# A minibinder at the tryptophan of a DUF3320 protein

A tryptophan sits near the end of a helix in a DUF3320 domain-containing protein from Pseudomonas viridiflava, with small hydrophobic residues and acidic side chains nearby. Our starting point against this site is a 64-residue, three-helix minibinder. All structures and binding effects here are predictions from computer models, not measurements.

Target: CVLIEIAVDVVRIEGPGHTDELVSHIRDAWGAKRAGSRIQDAVERAIDVAVRQNSVVRDGVWLAMAGAPVVPRDRSQVSSLTLRRAEYLPEAELAEAIVIVVARNFGANRDQVVERVARAIGIRAISASVRERVAAMVEHVVACGRLVDEEGLLKVRE

Starting binder: MSEEELKKLKENIHKRRERFKESYKDTSDESRKEIVKIIDKYFEKMLKLAEEGKLPKEQIELMQ

Folding the sequences together gives this model.
């Protein structure tokens, strides 16, 4: 089905990404002023098929290509301001950015991580919600064992 | 489907294809440019499938 193919290709280009953003691309293309709910339903069904076929992985609102590496992306040039909002920052992407920042600095404290992660992903003004989300993700990355906390200095686990 | 219905379907697909491309012709967003190219390719595929009588009914209805 064409919609399944489109959904997979959009995820390949923009993933990890928010489901709403995928749907918006197709709705924009179809120009569905009056049939918007029908198009959204059709796209959601196409996504469900792609997930069942193991082409795409879904985690809550996030869609990503199965088996694709997660690489932090610079959002400073993205035309959609929505993609810079805290709730549109994929957790897997933040986790990778955190580890990279800590590794490149041979250790970092939490304030340094927040500032440098925001810069790496193209956010110039760090809102309270972005700060909270990155800080929470730092604690998750430490809890899962990817970082070690040595008296406030975060380091990559050997 | 009749020749007249096919003609109207193709016109609807072409109209949406042109509107979509026009709305993003001046974008500097590289990811958006690639999205536009990919979706345009699928508009072309839909036209081919319509000619061959292979475009699913649900997709025909979405184009109307």
């Amino acid at each position: 089905c064409v919609l399944i193919e489109i959904a997979v290709d959009v995820v390949r280009i923009e993933g990890p990404g928010h489901t709403d953003e995928l749907v918006s691309h197709i709705r924009d293309a179809w120009g569905a002023k009056r049939a918007g709910s029908r198009i959204q339903d059709a796209v959601e069904r196409a996504i469900d098929v792609a997930v069942r076929q193991n082409s795409v992985v879904r985690d809550g609102v996030w869609l990503a290509m199965a088996g694709a590496p997660v690489v932090p992306r610079d959002r400073s040039q993205v035309s959609s301001l929505t993609l810079r909002r805290a709730e549109y920052l994929p957790e897997a992407e933040l986790a990778e950015a955190i580890v990279i920042v800590v590794a490149r600095n041979f250790g970092a404290n939490r304030d340094q991580v927040v500032e440098r992660v925001a810069r790496a992903i193209g956010i110039r003004a760090i809102s309270a919600s972005v700060r909270e989300r990155v800080a929470a993700m730092v604690e998750h990355v430490v809890a899962c064992g990817r970082l070690v906390d040595e008296e406030g200095l975060l380091k990559v686990r050997e | 489907m009749s020749e007249e219905e096919l003609k109207k379907l193709k016109e609807n697909i072409h109209k949406r294809r042109e509107r979509f491309k026009e709305s993003y012709k001046d974008t500097s967003d590289e990811s958006r440019k690639e999205i536009v190219k990919i979706i345009d390719k699928y508009f072309e595929k839909m036209l081919k499938l319509a000619e061959e009588g292979k475009l699913p009914k649900e997709q025909i209805e979405l184009m109307q």

Each design makes replacements in the baseline, the best binder so far, and is compared with it. Replacements are always in the binder.

## Around the target's Trp30 and Asp28

The first design is p.Phe20Leu + p.Arg32Leu + p.Ile35Asn + p.Leu62Phe. Phe20 rests on the target's Asp28 and Ala29, Arg32 pairs with its Glu21, Ile35 covers its Val10 and Ile13, and Leu62 meets its Arg38 and Ile39. As a result of these replacements, much predicted affinity is lost. The model cannot place the binder reliably, so no single culprit can be named.

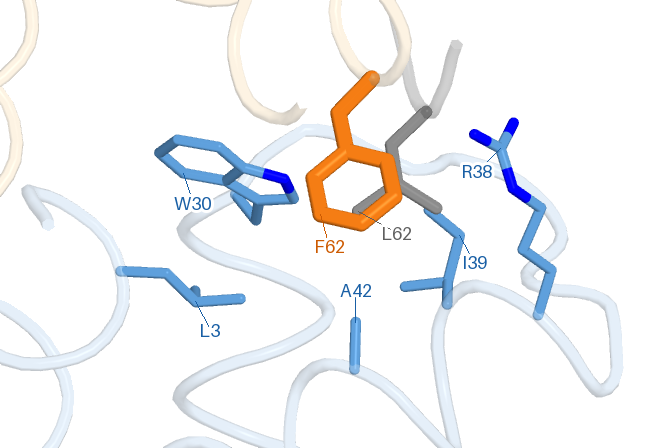
The p.Leu62Phe replacement near target Trp30, Arg38 and Ile39, with the old side chain gray, the new one orange and target residues blue. Dashes in these pictures mark polar contacts in a single prediction; only those that persist from model to model count as bonds in the text.

Next comes p.Arg16Tyr + p.Tyr24Ala + p.Ile38Leu + p.Gln59His. Arg16 lies against target Trp30 and hydrogen-bonds to its backbone, while Tyr24 bonds to target Asp28. Ile38 touches the target's Asp9 and Ile13, and Gln59 its Val2. The modelled hold is looser. Leu38 keeps the same partners and His59 finds the backbone of the target's first residues, but Tyr16 and Ala24 both give up their hydrogen bonds, which may outweigh that gain.

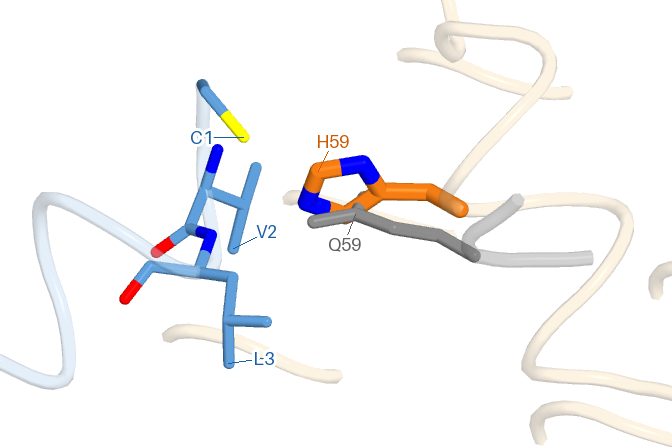
The p.Gln59His replacement beside target Cys1, Val2 and Leu3.

On its own, p.Tyr24Phe removes just the hydroxyl that bonds to target Asp28. This variant looks like a far worse binder in the prediction. Phe24 has no lasting contact with the target, suggesting that the hydroxyl holds the ring in place in this pose.

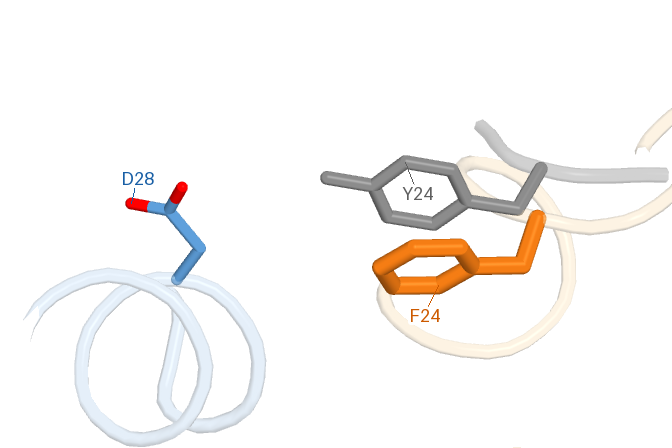
The p.Tyr24Phe replacement and target Asp28.

Another single replacement, p.Arg16Gln, shortens the side chain bonded to target Trp30. The predicted outcome is a decline. Gln16 still touches the tryptophan but bonds to the backbone of target Ala29, and binder Ile35 and Ile39 lose touch with target His25. Arginine's reach or charge may seat the binder better.

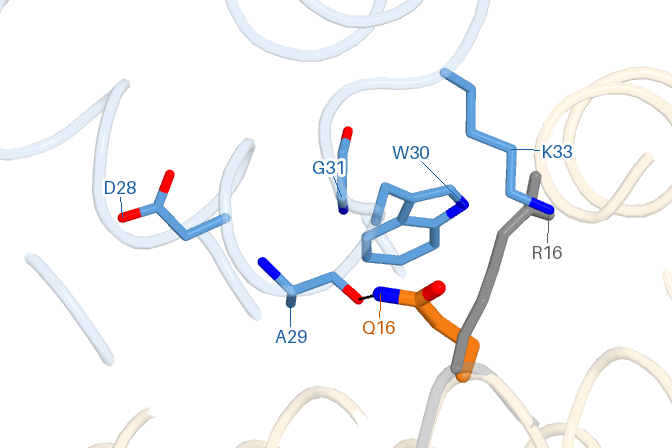
The p.Arg16Gln replacement beside target Ala29 and Trp30.

## Along the target's first helix

In the binder's third helix, p.Gln59Arg replaces a residue resting on target Val2. With it in place, the modelled target is engaged far worse. Arg59 moves to target Leu3, and binder Arg16 stops packing against the tryptophan. A long, charged side chain may suit this hydrophobic corner poorly, though the contacts hardly explain so large a drop.

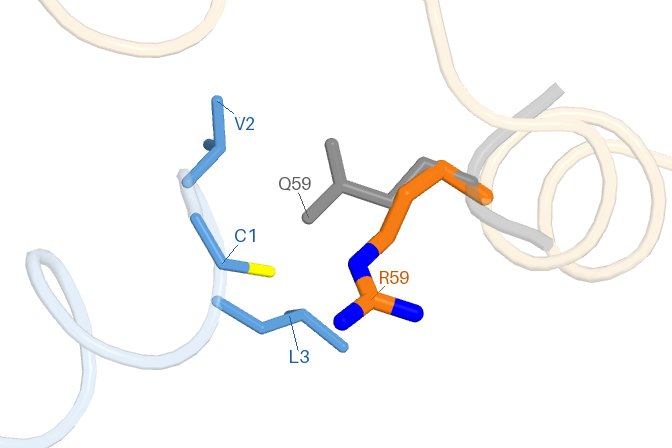
The p.Gln59Arg replacement near target Cys1, Val2 and Leu3.

Binder Tyr42 spreads over target Val2, Glu5, Ile6 and Asp9, hydrogen-bonding to the aspartate. The p.Tyr42His replacement boosts predicted affinity, and this design becomes the baseline. His42 retains the Asp9 bond and touches Glu5 and Ile6. A compact polar ring plausibly fits better between these acidic side chains, even though it covers less surface.

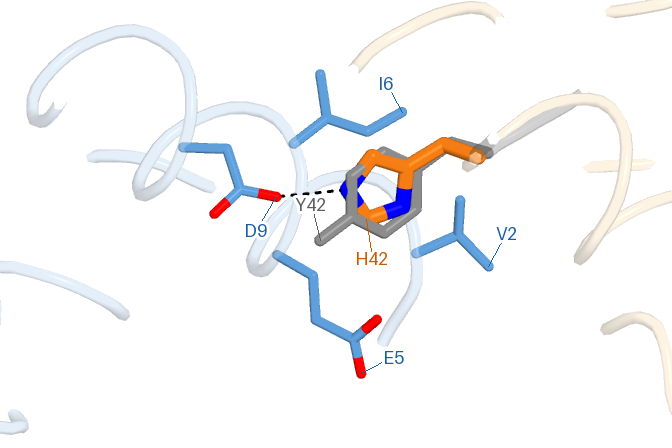
The p.Tyr42His replacement among target Val2, Glu5, Ile6 and Asp9.

The next design is p.Ser28Thr + p.His42Phe + p.Leu49Tyr + p.Gln64Met. Besides exchanging that histidine, it alters Ser28 and Leu49, which graze target Gln77 and Val2 respectively, and Gln64, which has no regular partner. Predicted affinity falls sharply. Tyr49 settles on Val2, while Phe42 turns toward the target's Leu3 and Trp30 and cannot bond to Asp9. That missing bond is one likely contributor.

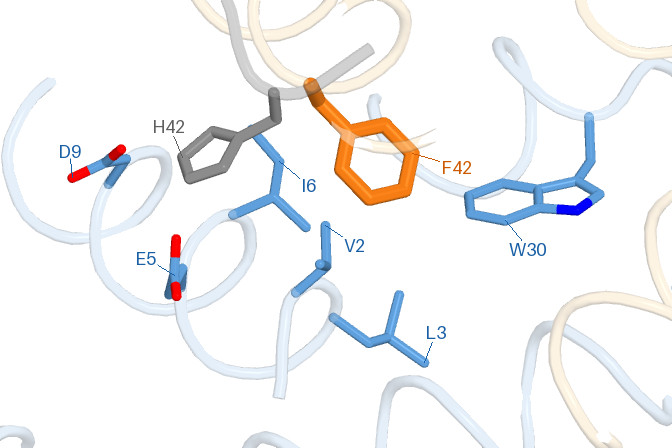
The p.His42Phe replacement with target Leu3, Ile6, Asp9 and Trp30.

The pair p.Phe20Leu + p.His42Thr shrinks both the residue on target Asp28 and Ala29 and the one bonded to target Asp9. The computed hold is much looser. Leu20 keeps only Ala29, and Thr42 touches the target's Val2 and Ile6 without bonding to Asp9. Either loss could be responsible.

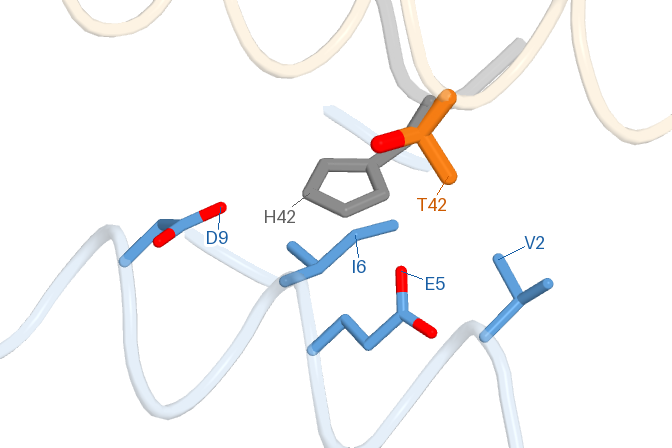
The p.His42Thr replacement near target Val2, Ile6 and Asp9.

## The binder's first helix and the loop after it

At the start of the binder's second helix, p.Asp29Pro replaces a residue leaning on target Val78. The variant is predicted to be a worse binder. Pro29 finds no stable contact, the pose shifts, and binder Arg32 loses its salt bridge to target Glu21. In this setting, the rigid proline may move the binder without supplying a new anchor.

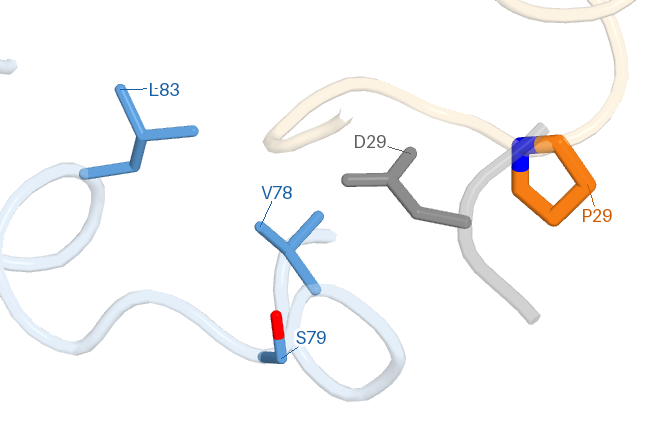
The p.Asp29Pro replacement near target Val78, Ser79 and Leu83.

Now take p.Ser28Tyr + p.Ile35Met. Ser28 only brushes target Gln77, while Ile35 covers target Val10, Ile13, Glu14 and His25. The predicted outcome is an improvement, and both replacements enter the baseline. The pose shifts, with Tyr28 lying against target Arg73, Arg75 and Leu83 and hydrogen-bonding to the arginines. Met35 keeps its predecessor's partners except His25, and binder Arg16 gives up its backbone bond. Aromatic rings pack well against arginine, an appealing explanation, but neither replacement is tested alone.

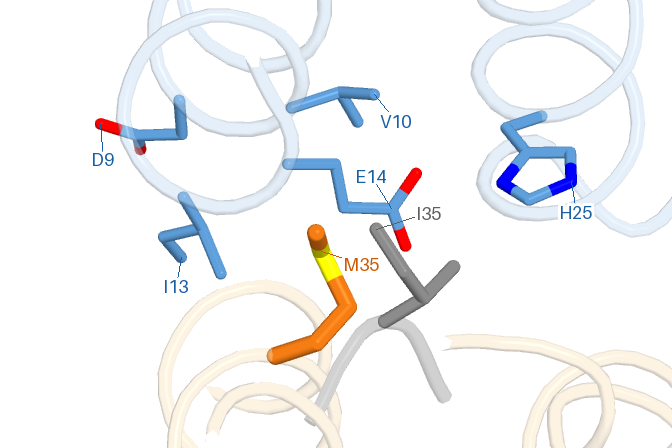
The p.Ile35Met replacement against target Val10, Ile13, Glu14 and His25.

Binder Arg16 now rests on target Trp30 and Gly31, and the next design makes p.Arg16Phe. With this in place, the target is engaged worse in the model. Phe16 keeps only the tryptophan, and binder Tyr28 loses its bond to target Arg73. As with tyrosine and glutamine here, arginine's length or charge may be what is missing.

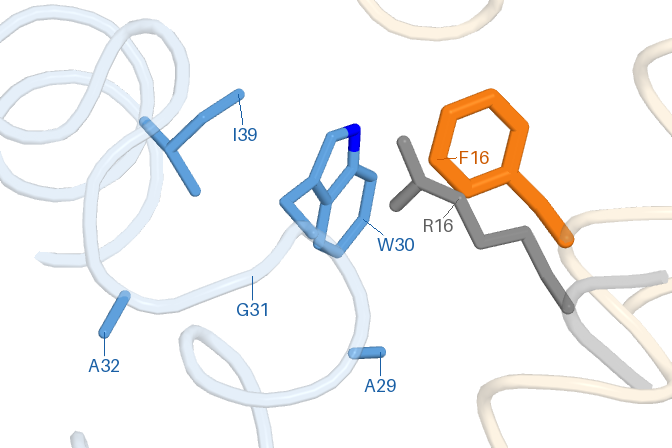
The p.Arg16Phe replacement near target Ala29, Trp30 and Gly31.

Then p.Phe20Leu is tried alone, at a position that packs against target Ala29. It severely compromises predicted affinity. Leu20 scarcely reaches the alanine, so the larger ring is probably needed to fill the space. This may also help explain the earlier designs carrying Leu20.

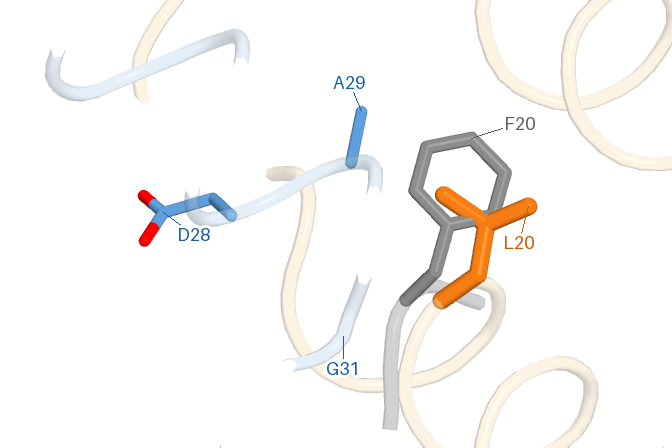
The p.Phe20Leu replacement beside target Asp28, Ala29 and Gly31.

With p.Tyr28Phe, the ring lying on target Arg73, Arg75 and Leu83 loses its hydroxyl. Predicted affinity is essentially neither gained nor lost, and the baseline keeps tyrosine. Phe28 packs against the same residues without the hydrogen bonds, which suggests that the ring does most of the work.

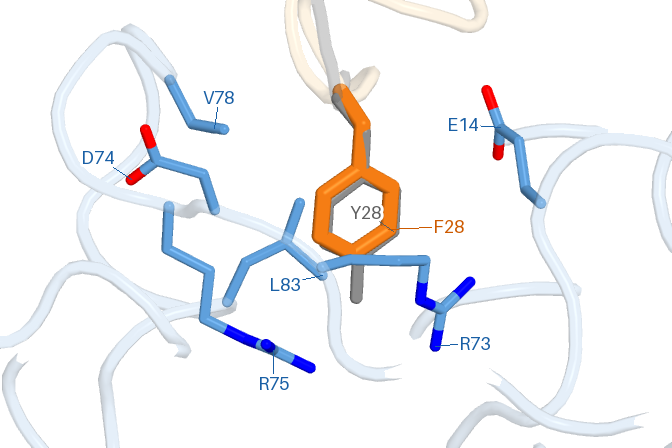
The p.Tyr28Phe replacement among target Arg73, Arg75 and Leu83.

## Across the binder's second and third helices

The p.Lys45Tyr replacement swaps a lysine that touches target Val2 and forms a salt bridge with target Glu5. The modelled hold is about as tight as before, so lysine stays. Tyr45 keeps only the Val2 contact. The bridge seems dispensable, as exposed ion pairs often are.

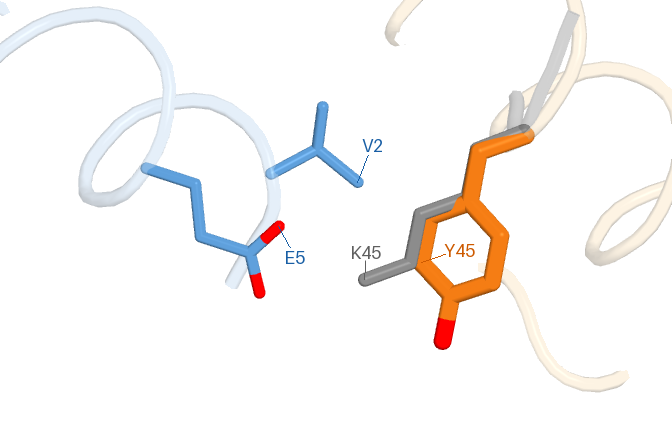
The p.Lys45Tyr replacement beside target Val2 and Glu5.

In p.Asp29His + p.Ile39Asp, the outgoing aspartate touches target Gln77, and the outgoing isoleucine sits on target Ile6 and Ala29. This variant looks worse than the baseline in the prediction. His29 just skims Gln77, Asp39 makes no consistent contact, and binder Met35 leaves target Val10. Putting a charge against a hydrophobic patch is the likelier cause, though it is not isolated.

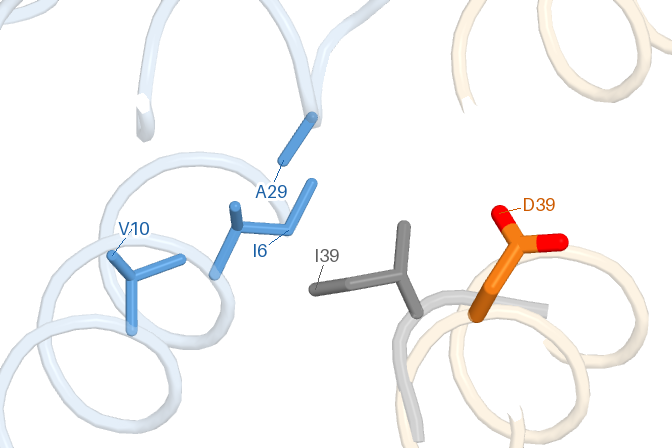
The p.Ile39Asp replacement near target Ile6, Val10 and Ala29.

A broader change is p.Phe20Tyr + p.Glu61Leu + p.Leu62Ile + p.Met63Gln. Phe20 sits on target Ala29, Glu61 grazes target Arg38, and Leu62 and Met63 both meet target Trp30. Predicted binding declines. Tyr20 bonds to target His25 and Gln63 to the Trp30 backbone, but Leu61 finds no partner and Ile62 gives up leucine's contacts with target Arg38 and Ala42. The new hydrogen bonds may not repay the lost packing.

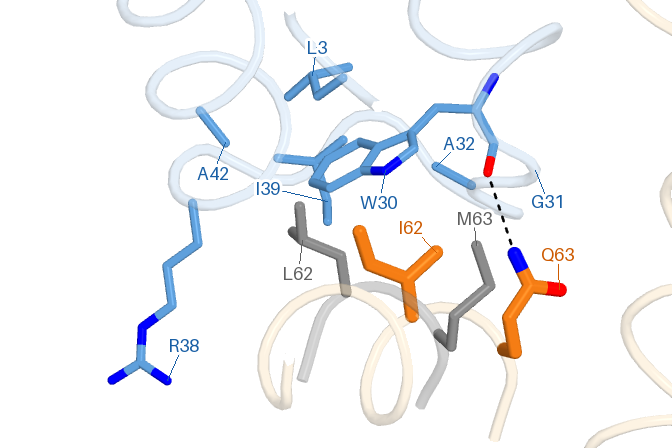
The p.Leu62Ile + p.Met63Gln replacements around target Trp30, Arg38, Ile39 and Ala42.

The pair p.Phe43Leu + p.Glu61Asp replaces a ring on target Trp30 and that lightly engaged glutamate. With both in place, the computed engagement is worse. Asp61 forms a salt bridge with target Arg38, but Leu43 leaves the tryptophan and only brushes target Ala29. Binder Asp26 also loses backbone bonds to target Ser79 and Ser80. The salt bridge apparently cannot offset these losses.

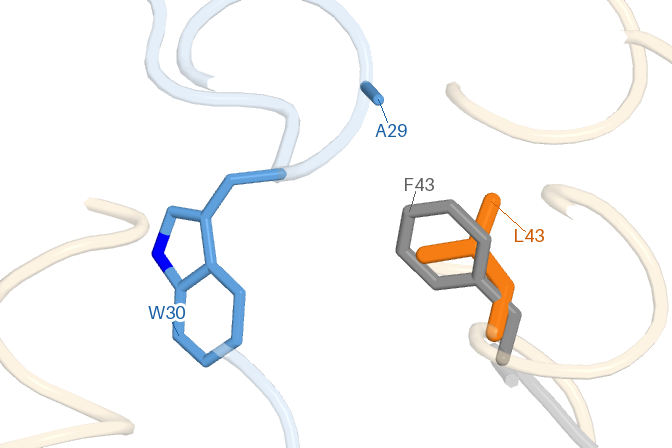
The p.Phe43Leu replacement beside target Ala29 and Trp30.

Next is p.Arg19Gly + p.Asp29Pro + p.Val36Phe + p.Glu61Val. Arg19 lies on target Gly31 and Lys33, Asp29 touches target Gln77, Val36 has no regular partner, and Glu61 grazes target Arg38. The combination boosts predicted affinity and becomes the baseline. Gly19 makes little contact, Pro29 rests on Gln77, Phe36 stays off the target, and Val61 bonds to Arg38 through the backbone. Meanwhile, binder Phe20 gains the target's Ile6, Ile26 and Trp30. Removing the bulky arginine may let it sink deeper, but no one replacement can claim the credit. Proline at 29, unfavorable by itself earlier, is at least tolerated in this setting.

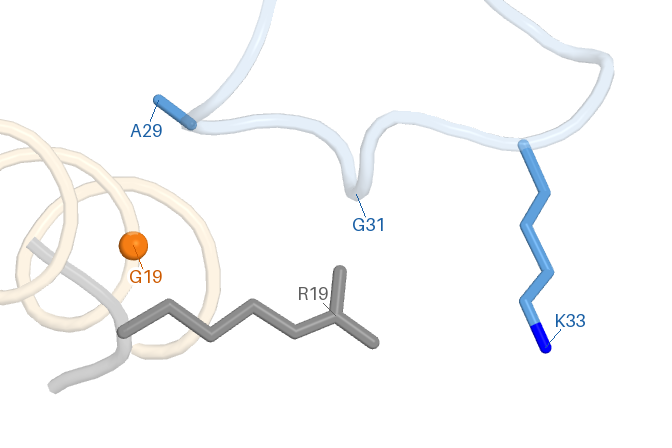
The p.Arg19Gly replacement near target Ala29, Gly31 and Lys33.

## The whole interface

That design is the best overall, predicted to bind far better than the start and with a confidently modelled interface. It carries p.Arg19Gly + p.Ser28Tyr + p.Asp29Pro + p.Ile35Met + p.Val36Phe + p.Tyr42His + p.Glu61Val.

Final binder: MSEEELKKLKENIHKRREGFKESYKDTYPESRKEMFKIIDKHFEKMLKLAEEGKLPKEQIVLMQ

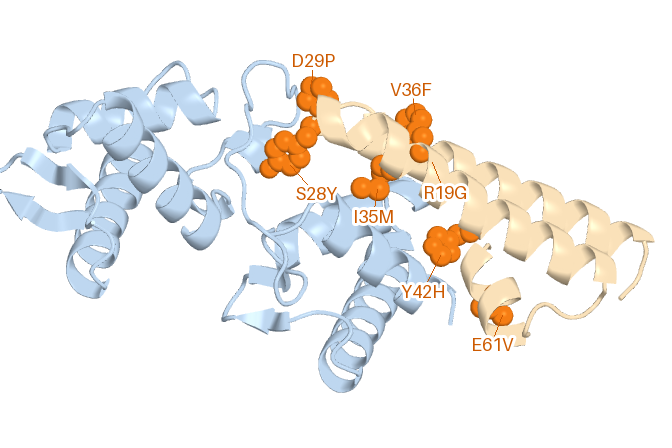
The final complex, with the target pale blue, the binder pale orange and side chains that differ from the start shown as orange spheres.

## What this target wants

The predictions favor hydrophobic cover around the target's Trp30, supplied by binder Phe20 and Leu62, with a long arginine alongside at 16. Along the target's first helix, they favor a compact ring at binder position 42 that can bond to Asp9, with histidine the best tried. Binder Met35 and Ile38 cover the target's Val10 and Ile13 patch.

At binder position 28, an aromatic ring suits the target's Arg73, Arg75 and Leu83, and its hydroxyl appears optional, as does the salt bridge from binder Lys45. Position 24 favors tyrosine over phenylalanine, although that comparison comes from the starting pose.

The predictions argue against leucine at binder position 20, arginine at 59, and glutamine or phenylalanine at 16. More tentatively, since these came with other replacements, they discourage a charge at 39, a smaller side chain at 43, and anything at 42 that abandons the bond to the target's Asp9.